# Side-chain swaps in a minibinder against a DUF6933 protein

An arginine on a loop, close to a glycine and a tyrosine, marked one end of the binding site on a DUF6933 domain-containing protein from Clostridia. The rest mixed greasy valines and a methionine with charged residues. Every structure and binding effect described here was predicted by computer, and none was measured.

Target sequence: MELGLTIPLQTYLKIKQLEDRTQKDLFFCWELHRIQLQSRDTLVAVNSSNRLAVVMSGMDGAAWRDFPLIFTQGLRQVLGAEGYRSCQIEAYLSQAGPLKLTRTHGRRSVAGLNRMDDCLWSVPVLVDETRLFQQVHCMEANRQRCRMAGHEGYQEPSYCWEIDMDARQLLHIC

Starting binder sequence: MRELSTEEYRKLTHVKVDSDAIELAIKQILEILENPEKVSEEDRKQIIRLLKKIIKWANAIIEDLQ

Co-folded model of the target and the binder:
Amino acid sequence: MELGLTIPLQTYLKIKQLEDRTQKDLFFCWELHRIQLQSRDTLVAVNSSNRLAVVMSGMDGAAWRDFPLIFTQGLRQVLGAEGYRSCQIEAYLSQAGPLKLTRTHGRRSVAGLNRMDDCLWSVPVLVDETRLFQQVHCMEANRQRCRMAGHEGYQEPSYCWEIDMDARQLLHIC
Amino acid sequence: MRELSTEEYRKLTHVKVDSDAIELAIKQILEILENPEKVSEEDRKQIIRLLKKIIKWANAIIEDLQ
Repeated sequence: MELGLTIPLQTYLKIKQLEDRTQKDLFFCWELHRIQLQSRDTLVAVNSSNRLAVVMSGMDGAAWRDFPLIFTQGLRQVLGAEGYRSCQIEAYLSQAGPLKLTRTHGRRSVAGLNRMDDCLWSVPVLVDETRLFQQVHCMEANRQRCRMAGHEGYQEPSYCWEIDMDARQLLHIC
Repeated sequence: MRELSTEEYRKLTHVKVDSDAIELAIKQILEILENPEKVSEEDRKQIIRLLKKIIKWANAIIEDLQ
């Protein structure tokens, strides 16, 4: 699974070396960024194909050091909240393969990150300070219709995620 | 007892997620109202924004259960 890091996030993490982008299927690629959400250091990720969002707020030094694991935990939680069973979630992760840190996967994929500040600030609910995973913010972002790199038209990320799962025979596992 | 279909499981999960959102919004309203004498005009507007969202989530729950 390719984790595309924005240049500001690479600088913050002091990343010296990235792996080459080799994944051709954007469904197994993600764009990761660091923002401030309600004055909390926040990891935001969007799927490169369908813009499904993962939002982890309250990131500290230890969490940033382990950010690939923290992201994967957030991904499991967002997919659980979308109503996928553990076998479907683990099949996705198995097909995505080992985590790789890469450059971002193009301007259309990164465009989902550029709007996340406005999208997340439009949610009237304050972040839950007791958790890294922000279920309500993810839910609201993932129900917002937008354009995306992997799909035609104007659709919700949650809907397009289901289409991407079905296209890879991942819906009917269990 | 039979397991839920994929569609039924996802619908009930969506109901639970919307219910969790309502619970968090109510908790935040109650935190604002913990000291009624300190409630500002901005706090009143925030309570209204949260209630409007609760109504939308409640309607989504009803739709999923029909």

The 66-residue binder met this site with two helices and the loop preceding them. Each round swapped residues in the incumbent, the best binder so far, and compared the variant with it.

## Round 1: Asparagine in place of Thr6 and Asp18

In helix 1, Thr6 only grazed the target's Gln88, while Asp18 formed a salt bridge with its Arg143. The double asparagine variant was predicted to bind better and became the incumbent.

Asn6 hydrogen-bonded to the target's Arg85 and Leu171 backbone, and Asn18 held Arg143 through a hydrogen bond. The longer reach of an amide at position 6 may have helped, but neither swap was tested alone.

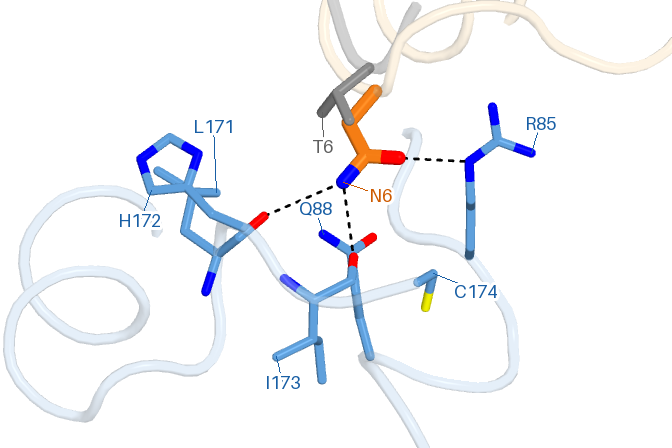
Asparagine (orange) in place of Thr6 (gray), with target residues including Arg85, Gln88 and Leu171 in blue. Each close-up shows one of several predicted models, with close polar atoms joined by dashes; some don't hold up in repeat predictions, and the text doesn't count them.

## Round 2: Isoleucine in place of Thr13

Thr13, in helix 1, rested against the target's Ala81 and Gly83. With isoleucine, the complex seemed just as tightly bound in the model, and threonine stayed.

Ile13 touched the same residues, suggesting that a branched shape mattered more than the hydroxyl.

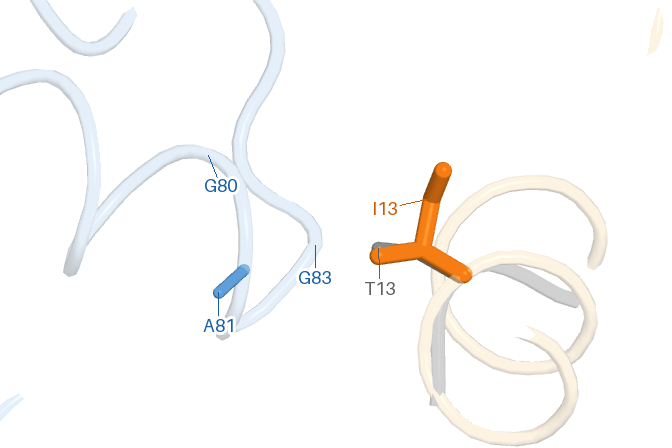
Isoleucine in place of Thr13, near the target's Ala81 and Gly83.

## Round 3: Lysine in place of Arg10

Arg10, in helix 1, lay against the target's Gly83 and Tyr84, hydrogen-bonded to Tyr84 and the Glu82 backbone, and formed a salt bridge with Glu162. Given lysine, the binder was expected to bind no differently, so the incumbent stood.

Lys10 gave up the backbone bond but kept the Tyr84 bond and the salt bridge. A long, positively charged side chain apparently sufficed.

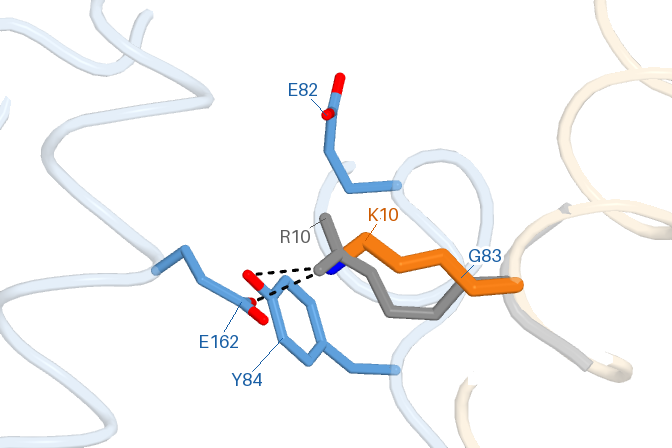
Lysine in place of Arg10, near the target's Glu82, Tyr84 and Glu162.

## Round 4: Glutamate in place of Tyr9

The ring of Tyr9, in helix 1, leaned on the target's Gly83 and Arg85. Glutamate was a predicted setback and was dropped.

Glu9 made a salt bridge with Arg85, but the packing disappeared, as did the bond from the binder's Leu4 backbone to that arginine. Surface charge pairs compete with water, and this one probably could not repay those losses.

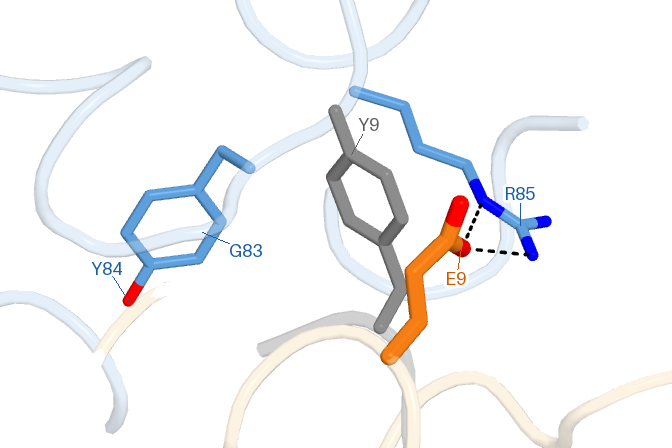
Glutamate in place of Tyr9, near the target's Gly83 and Arg85.

## Round 5: Tyrosine in place of Ser5

Ser5, in the loop just before helix 1, scarcely reached the target's Arg85. The tyrosine variant was predicted to bind far worse and was discarded.

No reliable placement of the binder emerged. So faint a contact did not explain this, but serine often caps the start of a helix, a job tyrosine does poorly.

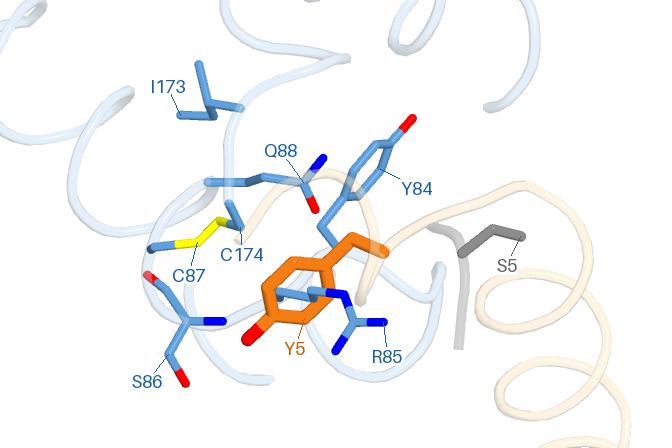
Tyrosine in place of Ser5, overlaid on the earlier pose near the target's Arg85 and Gln88.

## Round 6: Tyrosine in place of Asn18

Asn18, in helix 1, hydrogen-bonded to the target's Arg143. With tyrosine, the modelled complex seemed about as tightly bound, and asparagine remained.

Tyr18 also bonded to Arg143 and added packing against the target's Met139. The position seemed tolerant of size, though the extra contact brought no evident benefit.

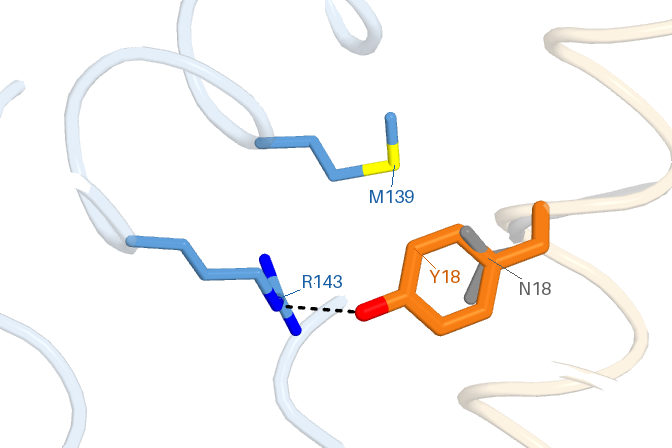
Tyrosine in place of Asn18, near the target's Met139 and Arg143.

## Round 7: Valine in place of Ser5

This swap returned to the loop serine that brushed the target's Arg85. Given valine, the binder was expected to bind far worse, and the incumbent stood.

Val5 made no lasting contact, and the binder shifted. Hydrogen bonds from its Leu4, Arg10 and Asp20 to the target's Arg85, Tyr84 and Gln135, respectively, were lost. Valine, like tyrosine, caps helices poorly, which suggested a structural role for serine.

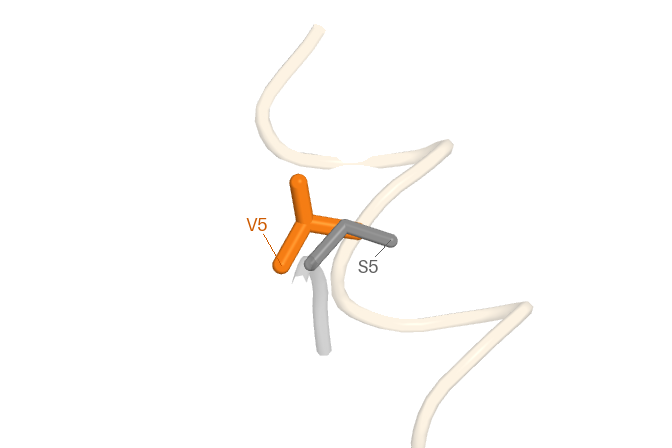
Valine in place of Ser5, with the old binder overlaid on the new pose and no target residue close enough to draw.

## Round 8: Valine in place of Gln28

Gln28, in helix 1, packed against the target's Leu126 and hydrogen-bonded to its backbone. Valine was a large predicted setback and was not kept.

Val28 had no stable contact, and the binder's Leu50 and Trp57 lost their hold on the target's Val125. Valine is short and has no side-chain hydrogen-bonding group, so the swap probably removed an anchor for the neighboring greasy patch.

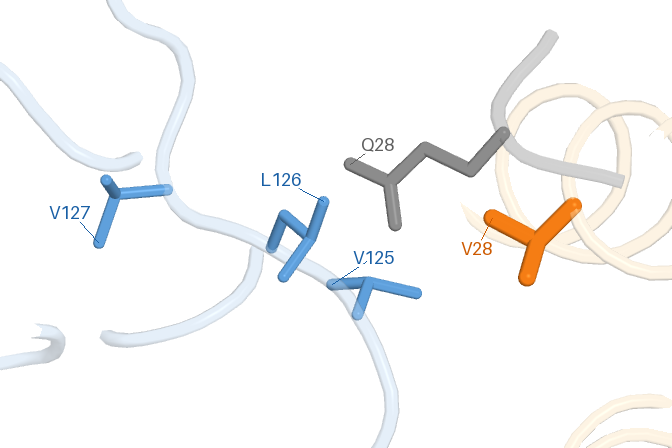
Valine in place of Gln28, near the target's Val125 and Leu126.

## Round 9: Tyrosine in place of Arg10, histidine in place of Trp57

Arg10 tied helix 1 to the target's Glu82, Tyr84 and Glu162. Trp57, in helix 2, covered the target's Val125, Val136, Met139 and Glu140 and hydrogen-bonded to that glutamate. The double variant was predicted to bind far worse and was discarded.

Its position on the target was uncertain. Either the lost charge or the smaller, more polar ring could have been responsible.

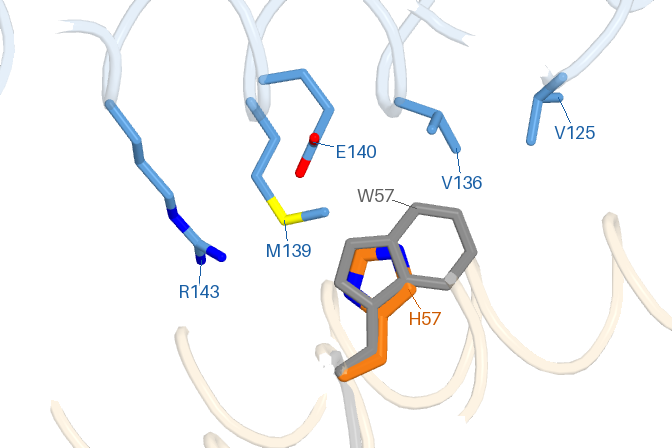
Histidine in place of Trp57, overlaid on the earlier pose near the target's Val125, Met139 and Glu140.

## Round 10: Arginine in place of Tyr9, lysine in place of Ala25

In helix 1, Tyr9 lay on the target's Gly83 and Arg85, while Ala25 just reached its Val125. With both swaps, the complex seemed far more loosely bound in the prediction, and neither was kept.

No trustworthy pose was found. Arg9 may have repelled the target's Arg85, or Lys25 may have crowded a greasy surface with a charge.

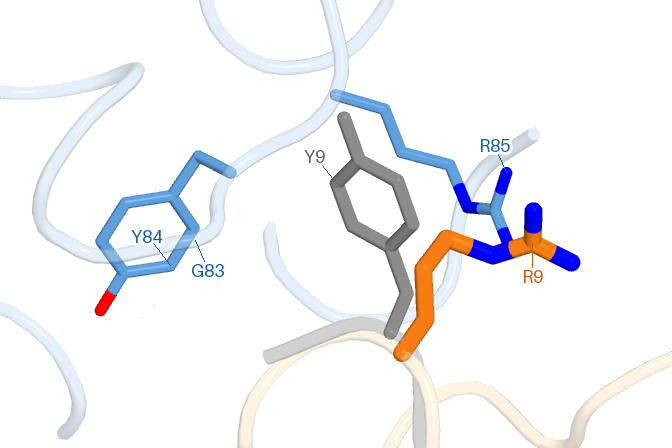
Arginine in place of Tyr9, overlaid on the earlier pose near the target's Gly83 and Arg85.

## Round 11: Glycine in place of Leu4, isoleucine in place of Trp57

The backbone of Leu4, in the opening loop, bonded to the target's Arg85, and Trp57 spanned its Val125, Met139 and their neighbors. Given both swaps, the binder was expected to bind worse, so the incumbent stood.

Neither new residue held a contact. The binder's Leu24 gained packing on the target's Asp128, but its Arg10, Asp20 and Ala21 each lost an interaction. Glycine may have loosened the loop, and isoleucine lacked tryptophan's reach and hydrogen-bond donor, but their effects could not be separated.

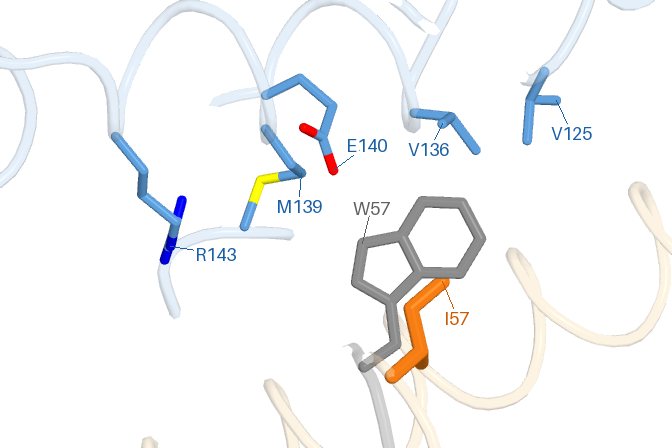
Isoleucine in place of Trp57, near the target's Val125, Met139 and Glu140.

## Round 12: Phenylalanine in place of Arg10

Arg10 linked helix 1 to the target's Glu82 backbone, Gly83, Tyr84 and Glu162. Phenylalanine was a large predicted setback and was dropped.

The model could not place this binder with confidence. Lysine had been tolerated, whereas both variants with a ring here fared badly, pointing to a need for a flexible, positive side chain.

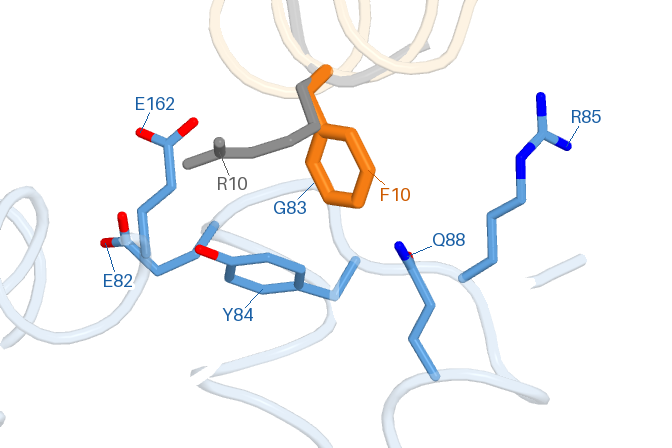
Phenylalanine in place of Arg10, overlaid on the earlier pose near the target's Glu82, Tyr84 and Glu162.

## Round 13: Isoleucine in place of Asn6, histidine in place of Lys53

Asn6 bonded to the target's Arg85 and Leu171 backbone. Lys53, in helix 2, lay against the target's Pro124 and formed a salt bridge with its Glu140. The double variant was predicted to bind worse and was set aside.

Ile6 merely packed against the target's His172. His53 kept Pro124 but lost the salt bridge, and the binder's Trp57 left Val125. Both swaps removed polar links, so either could have contributed.

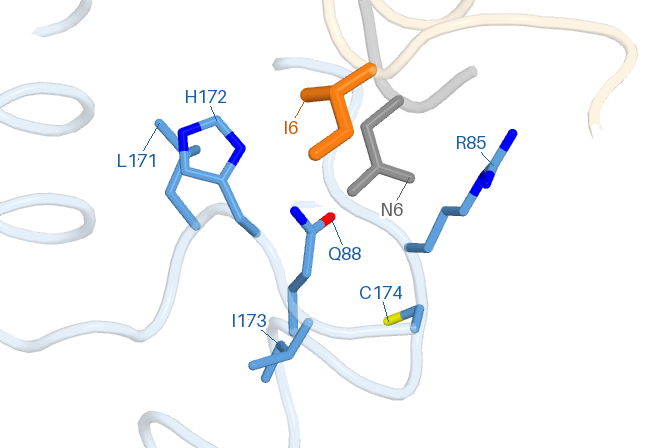
Isoleucine in place of Asn6, near the target's Arg85, Leu171 and His172.

## Round 14: Tyrosine in place of Trp57

Trp57, in helix 2, covered the target's Val125, Val136 and Met139 and bonded to its Glu140. With tyrosine, the modelled complex seemed more tightly bound, and this variant became the incumbent.

Tyr57 kept the Glu140 bond and the packing on Val125 and Met139. The binder's Leu24 gained the target's Asp128, while its Arg10 lost the Tyr84 bond and its Leu50 left Pro124. The contacts alone did not explain the gain, though a slimmer ring that still reached Glu140 may have seated better.

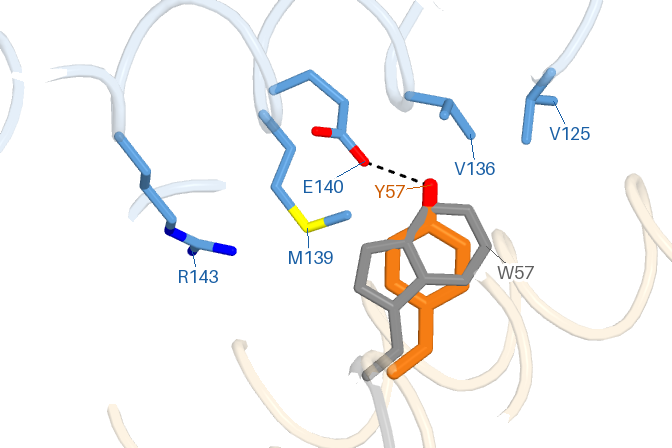
Tyrosine in place of Trp57, near the target's Val125, Met139 and Glu140.

## Round 15: Lysine in place of Arg10

In the new incumbent, Arg10 still bonded to the target's Glu82 backbone, lay on Gly83 and Tyr84, and paired with Glu162. Given lysine, the binder was expected to bind much as before, and arginine stayed.

Lys10 retained only the Gly83 packing and the salt bridge, reinforcing the inference that charge mattered most.

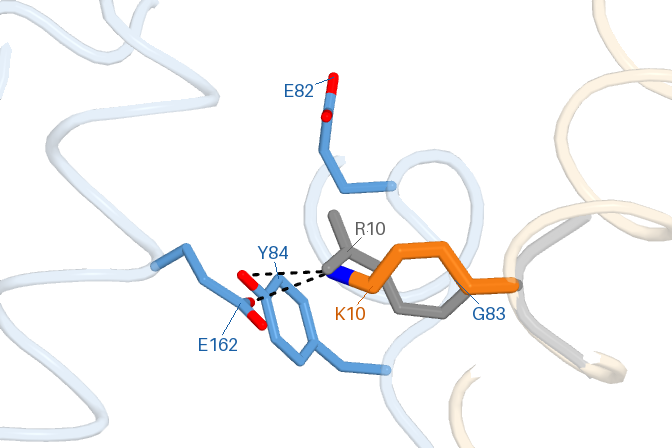
Lysine in place of Arg10, near the target's Gly83 and Glu162.

## Round 16: Isoleucine in place of Thr13, alanine in place of Leu50

Thr13 rested on the target's Ala81 and Gly83, and Leu50, in helix 2, on its Val125. The pair of swaps was a predicted setback and was dropped.

Ile13 preserved its contacts, whereas Ala50 held none. Since isoleucine had been neutral in an earlier incumbent, suspicion fell on alanine.

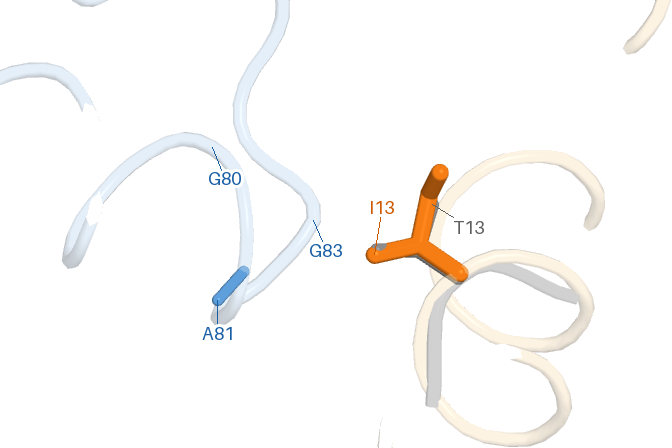
Isoleucine in place of Thr13, beside the target's Ala81 and Gly83.

## Round 17: Alanine in place of Leu50

Here the only residue swapped was Leu50, which packed against the target's Val125. The alanine variant was predicted to bind worse and was not kept.

Ala50 again fell short of the target, although the binder's Asn6 regained its bond to the target's Leu171 backbone. This swap was enough to cause a loss, probably because a methyl group could not cover Val125.

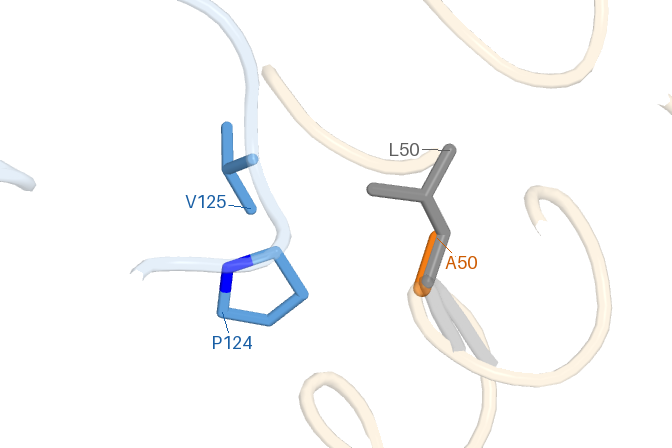
Alanine in place of Leu50, near the target's Pro124 and Val125.

## Round 18: Valine in place of Leu4, arginine in place of Ala21

The Leu4 backbone bonded to the target's Arg85, and Ala21, in helix 1, skimmed its Val136 and Met139. With both swaps, the complex seemed far more loosely bound in the model, and the incumbent stood.

No dependable pose emerged. Arginine may have been too large and charged for that greasy spot, or valine may have disturbed the loop.

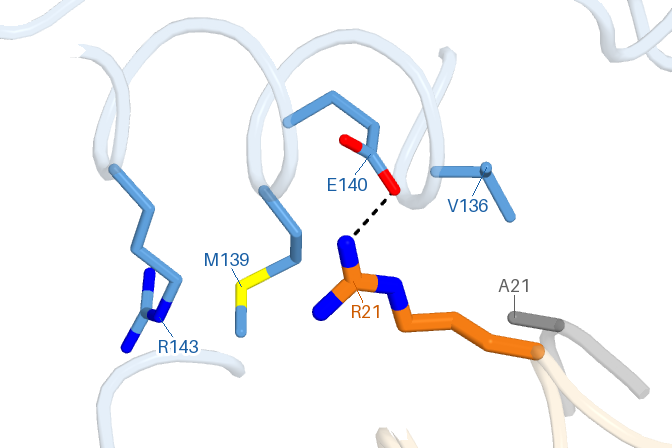
Arginine in place of Ala21, overlaid on the earlier pose near the target's Val136 and Met139.

## What the target asked of a binder

The best design was the round 14 variant, carrying Asn6, Asn18 and Tyr57. It was predicted to bind better than the starting binder, with a confidently modelled interface.

Final binder sequence: MRELSNEEYRKLTHVKVNSDAIELAIKQILEILENPEKVSEEDRKQIIRLLKKIIKYANAIIEDLQ

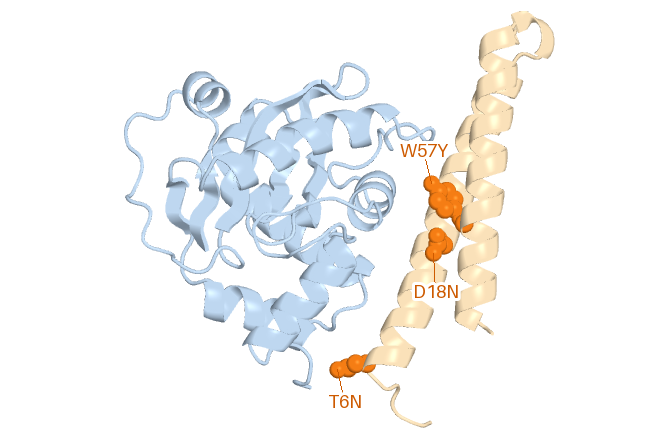
The final complex, with the target pale blue, the binder pale orange and the side chains that differ from the start as orange spheres.

Around the target's Arg85 loop, the predictions favored a ring at binder position 9 and arginine or lysine at 10, facing the target's Glu162. Serine was preferred at 5, perhaps as a helix cap. Asparagine at 6 and leucine at 4 bonded to Arg85, the latter through its backbone, though neither position was tested alone. Position 13 accepted threonine or isoleucine, and 18 accepted asparagine or tyrosine.

Around the target's Val125 and Met139, the predictions favored a sizeable greasy side chain at binder position 50, a glutamine at 28 that reached the Leu126 backbone, and a tyrosine at 57 that both packed and bonded to Glu140. The binder's Val17 and Leu24 added packing, and its Lys53 paired with Glu140.

The predictions argued against tyrosine or valine at 5, glutamate at 9, a ring at 10, and shorter side chains at 28 or 50. Paired swaps also cast doubt, less directly, on long charged residues in place of Ala21 or Ala25.